# Nanobody designs against a Campylobacter DUF779 protein

The target is a DUF779 domain-containing protein from an unclassified Campylobacter.

Target sequence: MLKASKNALDLIEKLKALYPNFIIYVSGGCCDGSALMVYDDFKLGENDYKLGEIENIGIFVHIKHYKAYLEGKNLELDATRGRGSEFSLDYELNEHFLLHSELCEI

Starting nanobody, numbered sequentially: QVQLVESGGGLVQSGDSLRLSCTASGRISSFDFLGWYRQAPGKRRELVADIAGSGITIYADSVKGRFTISRDNTKDTVYLQMNSLKPEDTAVYYCNAYNEFTLREYWGKGTQVTVSS

Computed backbone of the complex, before any changes:
Amino acid sequence: MLKASKNALDLIEKLKALYPNFIIYVSGGCCDGSALMVYDDFKLGENDYKLGEIENIGIFVHIKHYKAYLEGKNLELDATRGRGSEFSLDYELNEHFLLHSELCEI
Amino acid sequence: QVQLVESGGGLVQSGDSLRLSCTASGRISSFDFLGWYRQAPGKRRELVADIAGSGITIYADSVKGRFTISRDNTKDTVYLQMNSLKPEDTAVYYCNAYNEFTLREYWGKGTQVTVSS
């Protein structure tokens, strides 16, 4: 099950104001979502798994990562201050997404 | 540029075992996931088995208990040991490597496995 924090919902709304279409892609990292990427030009392929939708924004990950680390977990999309990757659309907002899972919370 | 070369496919009888190998032209320790897909005629390609850089293994439900994935980083090779083969295992088996930080996938050309009754 995928949920979103208030911080994540707020960042999504900021991004919607700037970009008519985008997705969020989990790139690397298991627990703290250190590389959640926001793209508007990503081409989804056969190995891309949809974790869910938040505010009509799709959240995706590679099927191998899903099977290894996320399947059967309660997931929360979160966001925090600070720049992530320069290749992610949220870089200019000085905010980035995080993914929390029960495997990473003790 | 990484190339993946499969070997070990062939024609066998139901109940037989077969071992597939996939050798990479680069170091397999640089990939976050290494494993195998298969595609039967008229069907979509499906994930069969994978071993993550962390050591976590993934198996499709249809092969659990019969197939075992392993790797040898010194030979840059991943292996799929296939025991108790069934006609339903007949497919082209593809090696696949994935780097989850660059989001790059690499595919082998495939090796045919045919299991007769």

All structures and outcomes here are computed predictions, and no affinity has been measured.

## 1. L34D

The binder's L34, in CDR1, only grazes target K64. With aspartate there, computed binding goes up, and this design becomes the current lead. D34 also makes little contact, so the gain may come from placing a negative charge near the lysine.

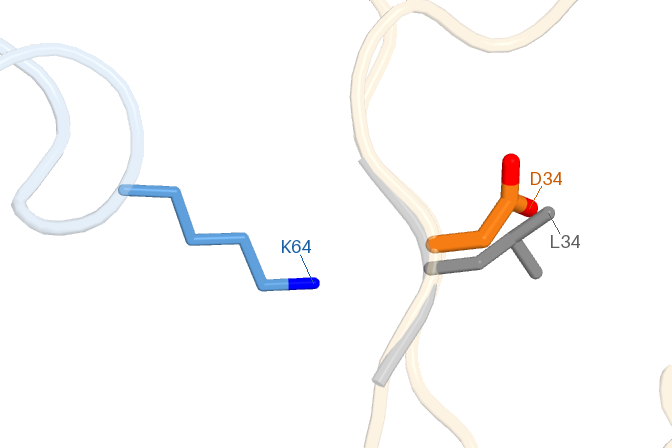
L34D near target K64, with the old side chain in gray, the new one in orange and the target in blue. The close-ups each come from a single predicted structure, whose polar contacts are dashed; the discussion ignores those that don't recur across predictions.

## 2. F33I/E105K

Binder F33, in CDR1, rests against K64, H65, A68 and Y69 on a target helix, while E105 in CDR3 hydrogen-bonds to target N47 and H62. Predicted affinity is far lower, and no reliable pose emerges. Losing the aromatic ring or reversing the charge could each be responsible.

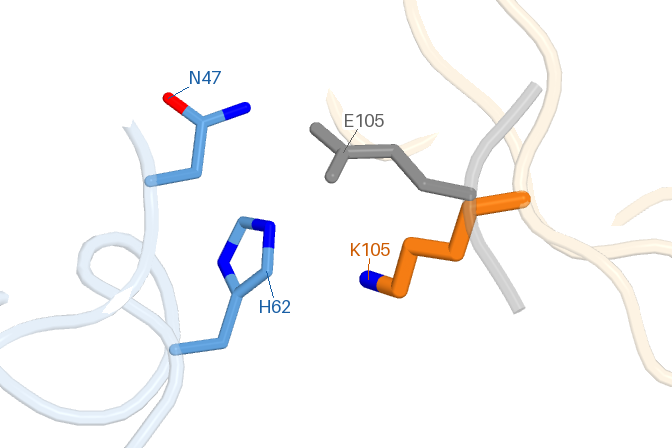
E105K beside target N47 and H62, overlaid on the lead's pose.

## 3. G35N/A52L/I58G

Binder G35 and A52 lightly touch target K64 and Y69, respectively, and I58 in CDR2 lies against target K64, K67 and A68. The swaps are predicted to weaken binding sharply, leaving the pose uncertain. Glycine removes a hydrophobic side chain, and the two larger residues may crowd their surroundings.

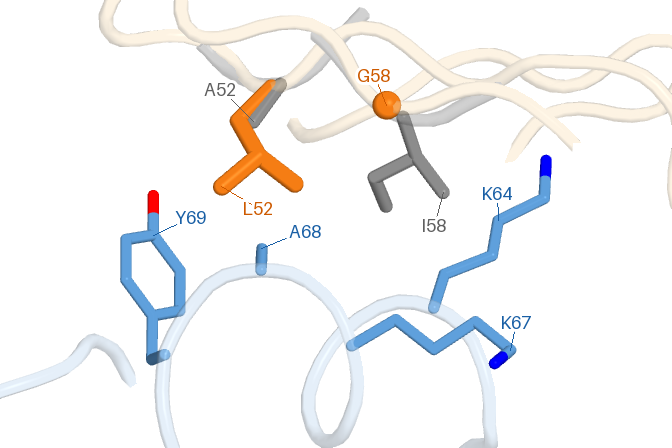
I58G and A52L near target K64, K67, A68 and Y69, overlaid on the lead's pose.

## 4. F33N/E100L

Binder F33 covers the target helix. E100, in CDR3, hydrogen-bonds to target H65 and, through its backbone, to target S27 and G28. Computed binding goes down steeply, without a dependable pose. Asparagine offers little nonpolar surface, and leucine cannot form a side-chain hydrogen bond, so either may contribute.

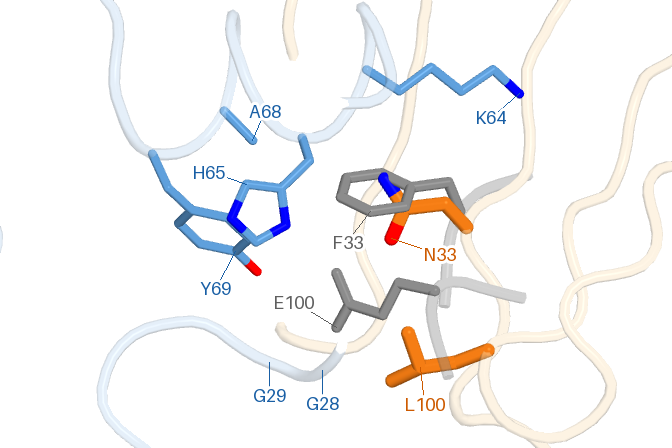
F33N and E100L near target G28, H65 and Y69, overlaid on the lead's pose.

## 5. F33Y/L103G/E105R

Alongside helix-facing F33 and hydrogen-bonding E105, this design changes binder L103, which sits on target Y25, S27 and Y39. The result is a much lower predicted affinity and no trustworthy pose. Stripping the leucine side chain and reversing the charge at 105 are plausible causes, though the added hydroxyl at 33 may also matter.

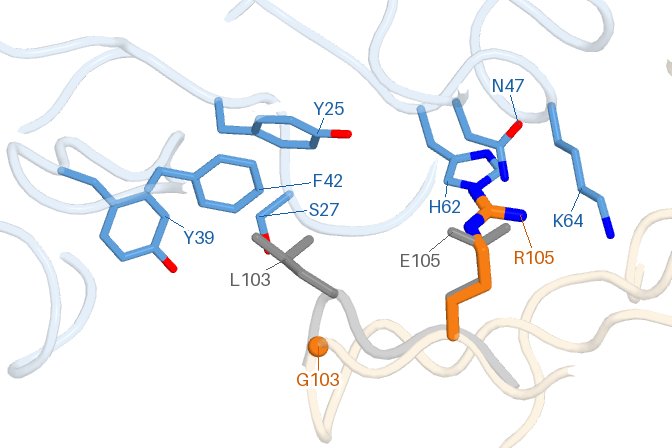
E105R and L103G near target Y25, Y39, N47 and H62, overlaid on the lead's pose.

## 6. F33L

Here the only swap is at binder F33, which contacts target K64, H65, A68 and Y69. It is predicted to weaken binding greatly, and the nanobody cannot be placed with confidence. Hydrophobicity alone thus seems insufficient: the helix face probably needs the broad, flat ring. Losing that ring might also account for designs 2 and 4.

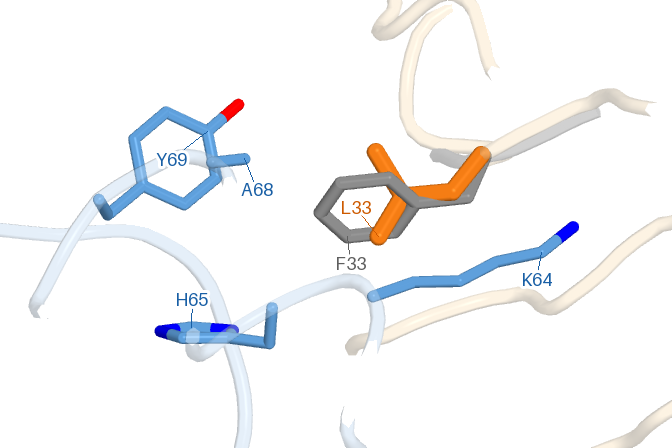
F33L beside target K64, H65, A68 and Y69.

## 7. F101G/L103I

In the binder's CDR3, F101 lies on target G28 and hydrogen-bonds through its backbone to target S27, while L103 meets target Y25, S27 and Y39. Computed binding goes down by a wide margin. I103 keeps those contacts and adds target F42, but G101 scarcely reaches S27, and binder E100 loses its backbone bond to G28. The pattern suggests that flexible glycine loosens the loop, although the swaps are not tested separately.

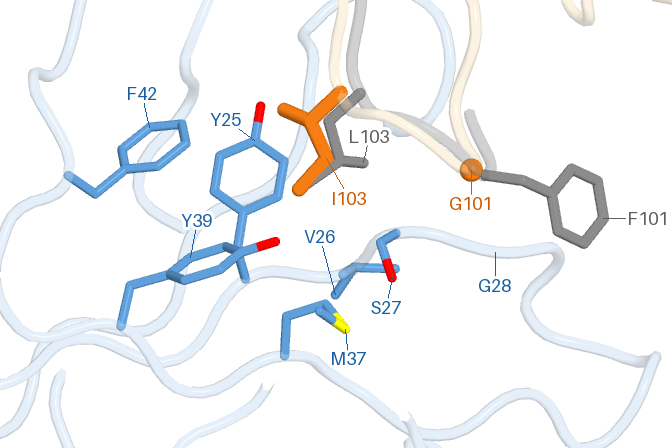
L103I and F101G near target Y25, S27, G28, Y39 and F42.

## 8. I58M/Y98F

Binder I58 leans on target K64, K67 and A68, and Y98 in CDR3 leans on target H62. Although both swaps are conservative, predicted affinity is far lower and the pose is unresolved. Methionine may fit the helix poorly, or the tyrosine hydroxyl may have a role that the contacts do not reveal.

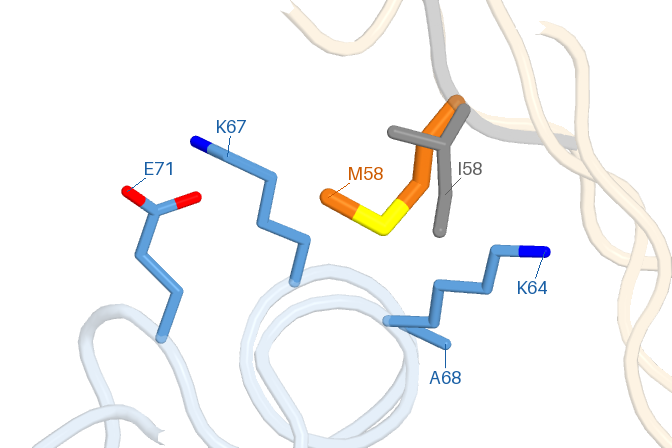
I58M near target K64, K67, A68 and E71, overlaid on the lead's pose.

## 9. Y98I/L103F

Binder Y98 contacts target H62, and L103 occupies the patch formed by target Y25, S27 and Y39. This pair is predicted to weaken binding severely, with no convincing pose. Isoleucine may cover the histidine poorly, and phenylalanine may be too bulky for the patch.

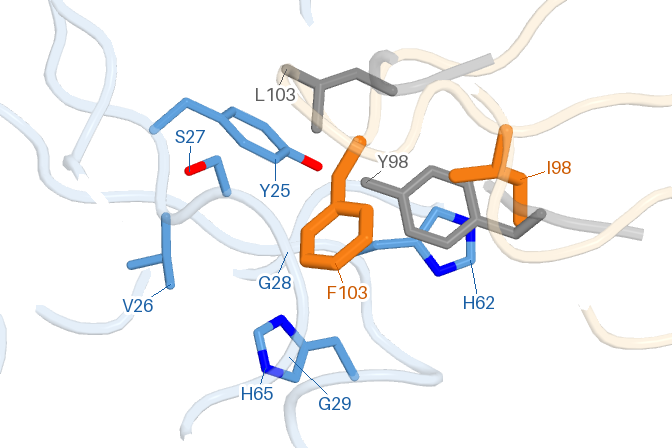
L103F and Y98I near target Y25, S27, H62 and H65.

## 10. I58V/F101Y

Binder I58 touches K64, K67 and A68 on the target helix, and F101 sits against the target loop at S27 and G28. Computed binding goes up, and both swaps join L34D in the current lead.

Y101 keeps the old contacts and adds hydrogen bonds to target D32 and the backbone of target G29. V58 retains only K67, and binder F33 loses touch with A68. The new bonds to the polar loop are the likeliest source of the gain, but neither swap is tested alone.

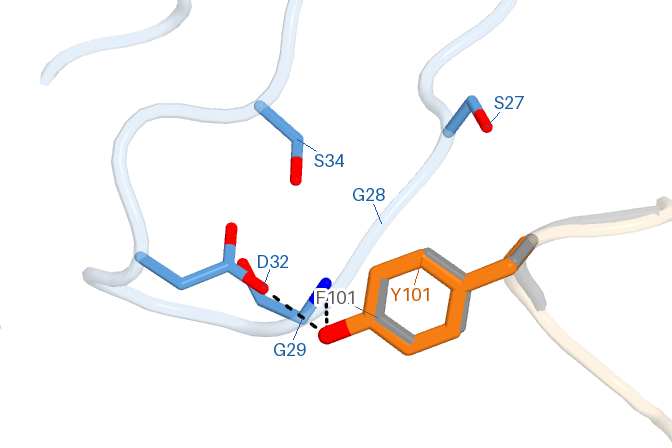
F101Y beside target S27, G28, G29, D32 and S34.

## 11. D34G/G35S/A97V

Binder D34, G35 and A97 each make only marginal contact with target K64. Predicted affinity is much lower after these swaps, and no pose is well supported. Such light contacts explain little, though removing the aspartate favored in design 1 or disturbing the nanobody's own packing could play a part.

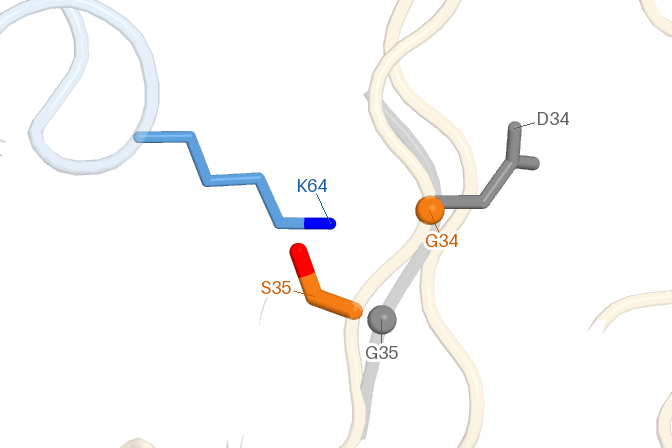
G35S and D34G near target K64, overlaid on the lead's pose.

## 12. V58Q

Binder V58 rests on target K67. Glutamine at this position is predicted to weaken binding substantially. The pose shifts, and Q58 hydrogen-bonds to target K43. Binder D50 loses its salt bridge to K64, while binder Y37 and S54 no longer pack against N47 and Y69. A compact, branched hydrophobic residue appears to seat CDR2 better than a long polar one.

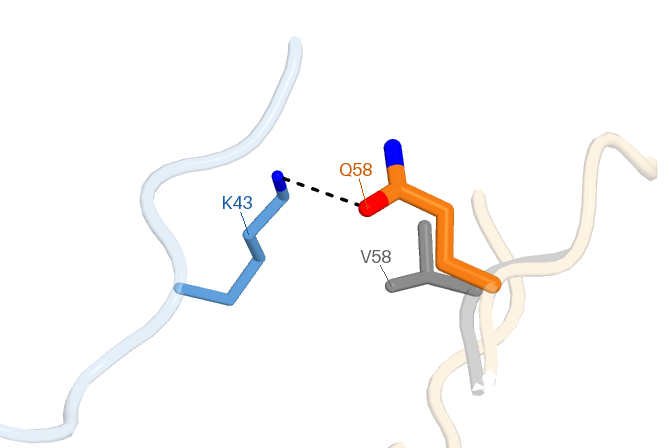
V58Q and target K43, with the earlier binder overlaid on the new pose.

## 13. F33S/N96R/E105Y

Binder F33 contacts target K64, H65 and Y69, N96 in CDR3 hydrogen-bonds to K64, and E105 bonds to target N47 and H62. Computed binding goes down heavily, and the pose is unreliable. Besides discarding the ring and the glutamate, the design probably brings a bulky positive side chain too close to K64.

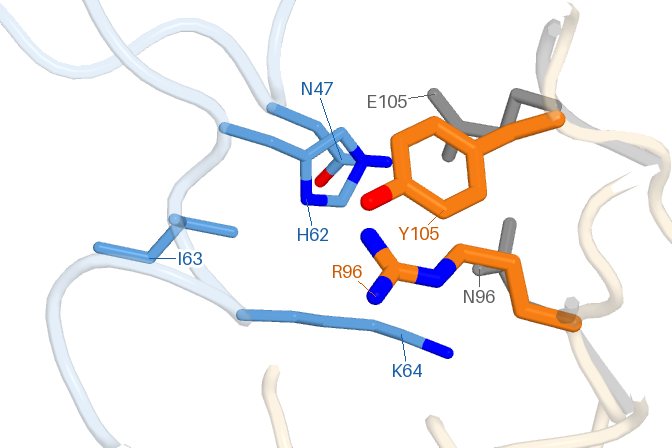
E105Y and N96R near target N47, H62 and K64, overlaid on the lead's pose.

## 14. F33Y/G35D/Y98R

Binder F33 lies on the target helix, G35 skims target K64, and Y98 meets target H62. Predicted affinity is far lower, and the nanobody adopts a different pose. R98 still touches H62 and gains a hydrogen bond to target Y25 and a salt bridge to target D48. However, Y33 merely brushes target F42, and D35 has no stable partner. The new bonds apparently cannot make up for the lost arrangement on the helix.

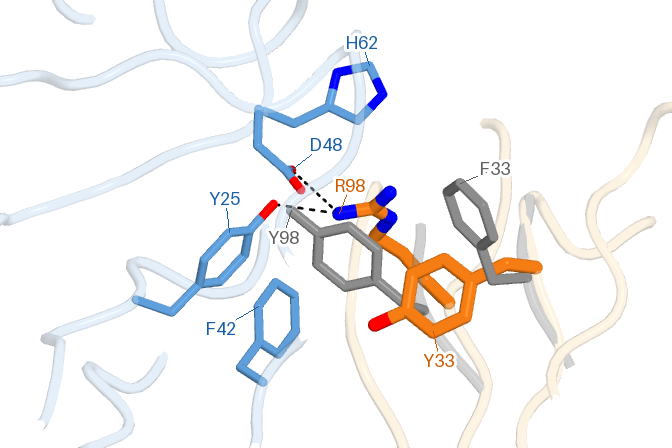
Y98R and F33Y near target Y25, F42, D48 and H62, with the earlier binder overlaid on the new pose.

## 15. N96Y

Binder N96 packs against target K64 and holds it through backbone and side-chain hydrogen bonds. This single swap is predicted to weaken binding drastically, leaving no credible pose. Like arginine in design 13, tyrosine is probably too large for the space around the lysine.

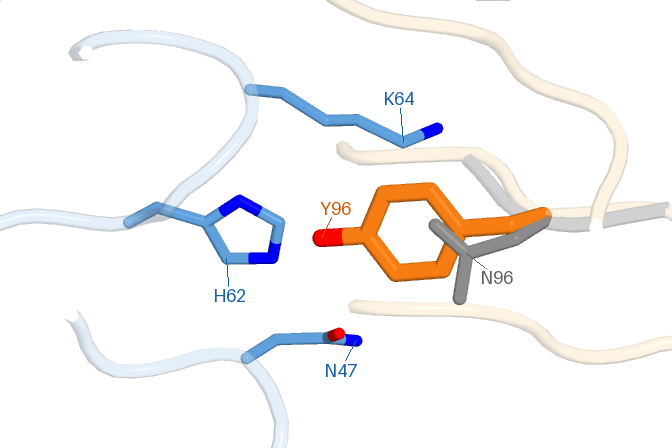
N96Y near target N47, H62 and K64, overlaid on the lead's pose.

## 16. D32S/G53S/A97V

Binder D32 in CDR1 and G53 in CDR2 have no persistent target contact, and A97 just reaches target K64. Predicted affinity is higher, and all three swaps enter the current lead.

Neither serine engages the target, and V97 remains marginal. Binder S54 stops packing against target Y69 but keeps its hydrogen bond. These contacts do not explain the gain. Because A97V is tolerated here, D34G and G35S become the stronger suspects in design 11.

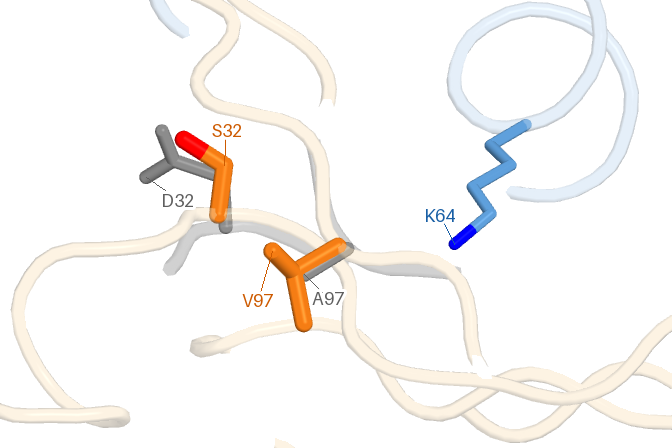
A97V and D32S near target K64.

## What the predictions favor

Design 16 is the best overall, carrying D32S/L34D/G53S/I58V/A97V/F101Y. Its predicted affinity is far higher than that of the starting nanobody, and its interface is modelled with confidence.

Final sequence: QVQLVESGGGLVQSGDSLRLSCTASGRISSFSFDGWYRQAPGKRRELVADIASSGITVYADSVKGRFTISRDNTKDTVYLQMNSLKPEDTAVYYCNVYNEYTLREYWGKGTQVTVSS

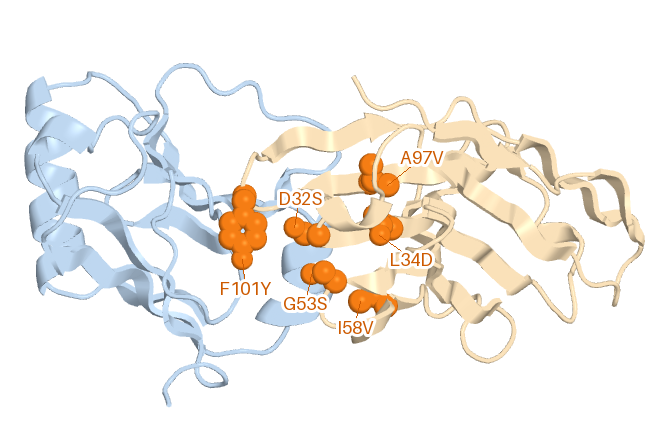
The final complex, with the target in pale blue, the binder in pale orange and the changed side chains as orange spheres.

The predicted interface centers on target K64, which binder Y37, L47, D50 and N96 surround. The predictions favor acidic residues at binder 34 and 50 and the small polar asparagine at 96. The rest of that helix takes phenylalanine at 33, isoleucine at 56 and a compact branched residue at 58.

At the target's S27–D32 loop, the favored binder has E100 and Y101 supplying backbone and side-chain hydrogen bonds. Nearby, binder L103 covers target Y25 and Y39, and Y98 and E105 meet target H62, with E105 also bonding to N47. Binder R45 pairs with target E46.

The clearest swaps to avoid, each predicted to weaken binding on its own, are leucine at 33, glutamine at 58 and tyrosine at 96. Glycine at 101 or 103, positive charge at 105 and replacements of G35 or Y98 also fare poorly, but only appear in combinations, so their individual effects remain uncertain.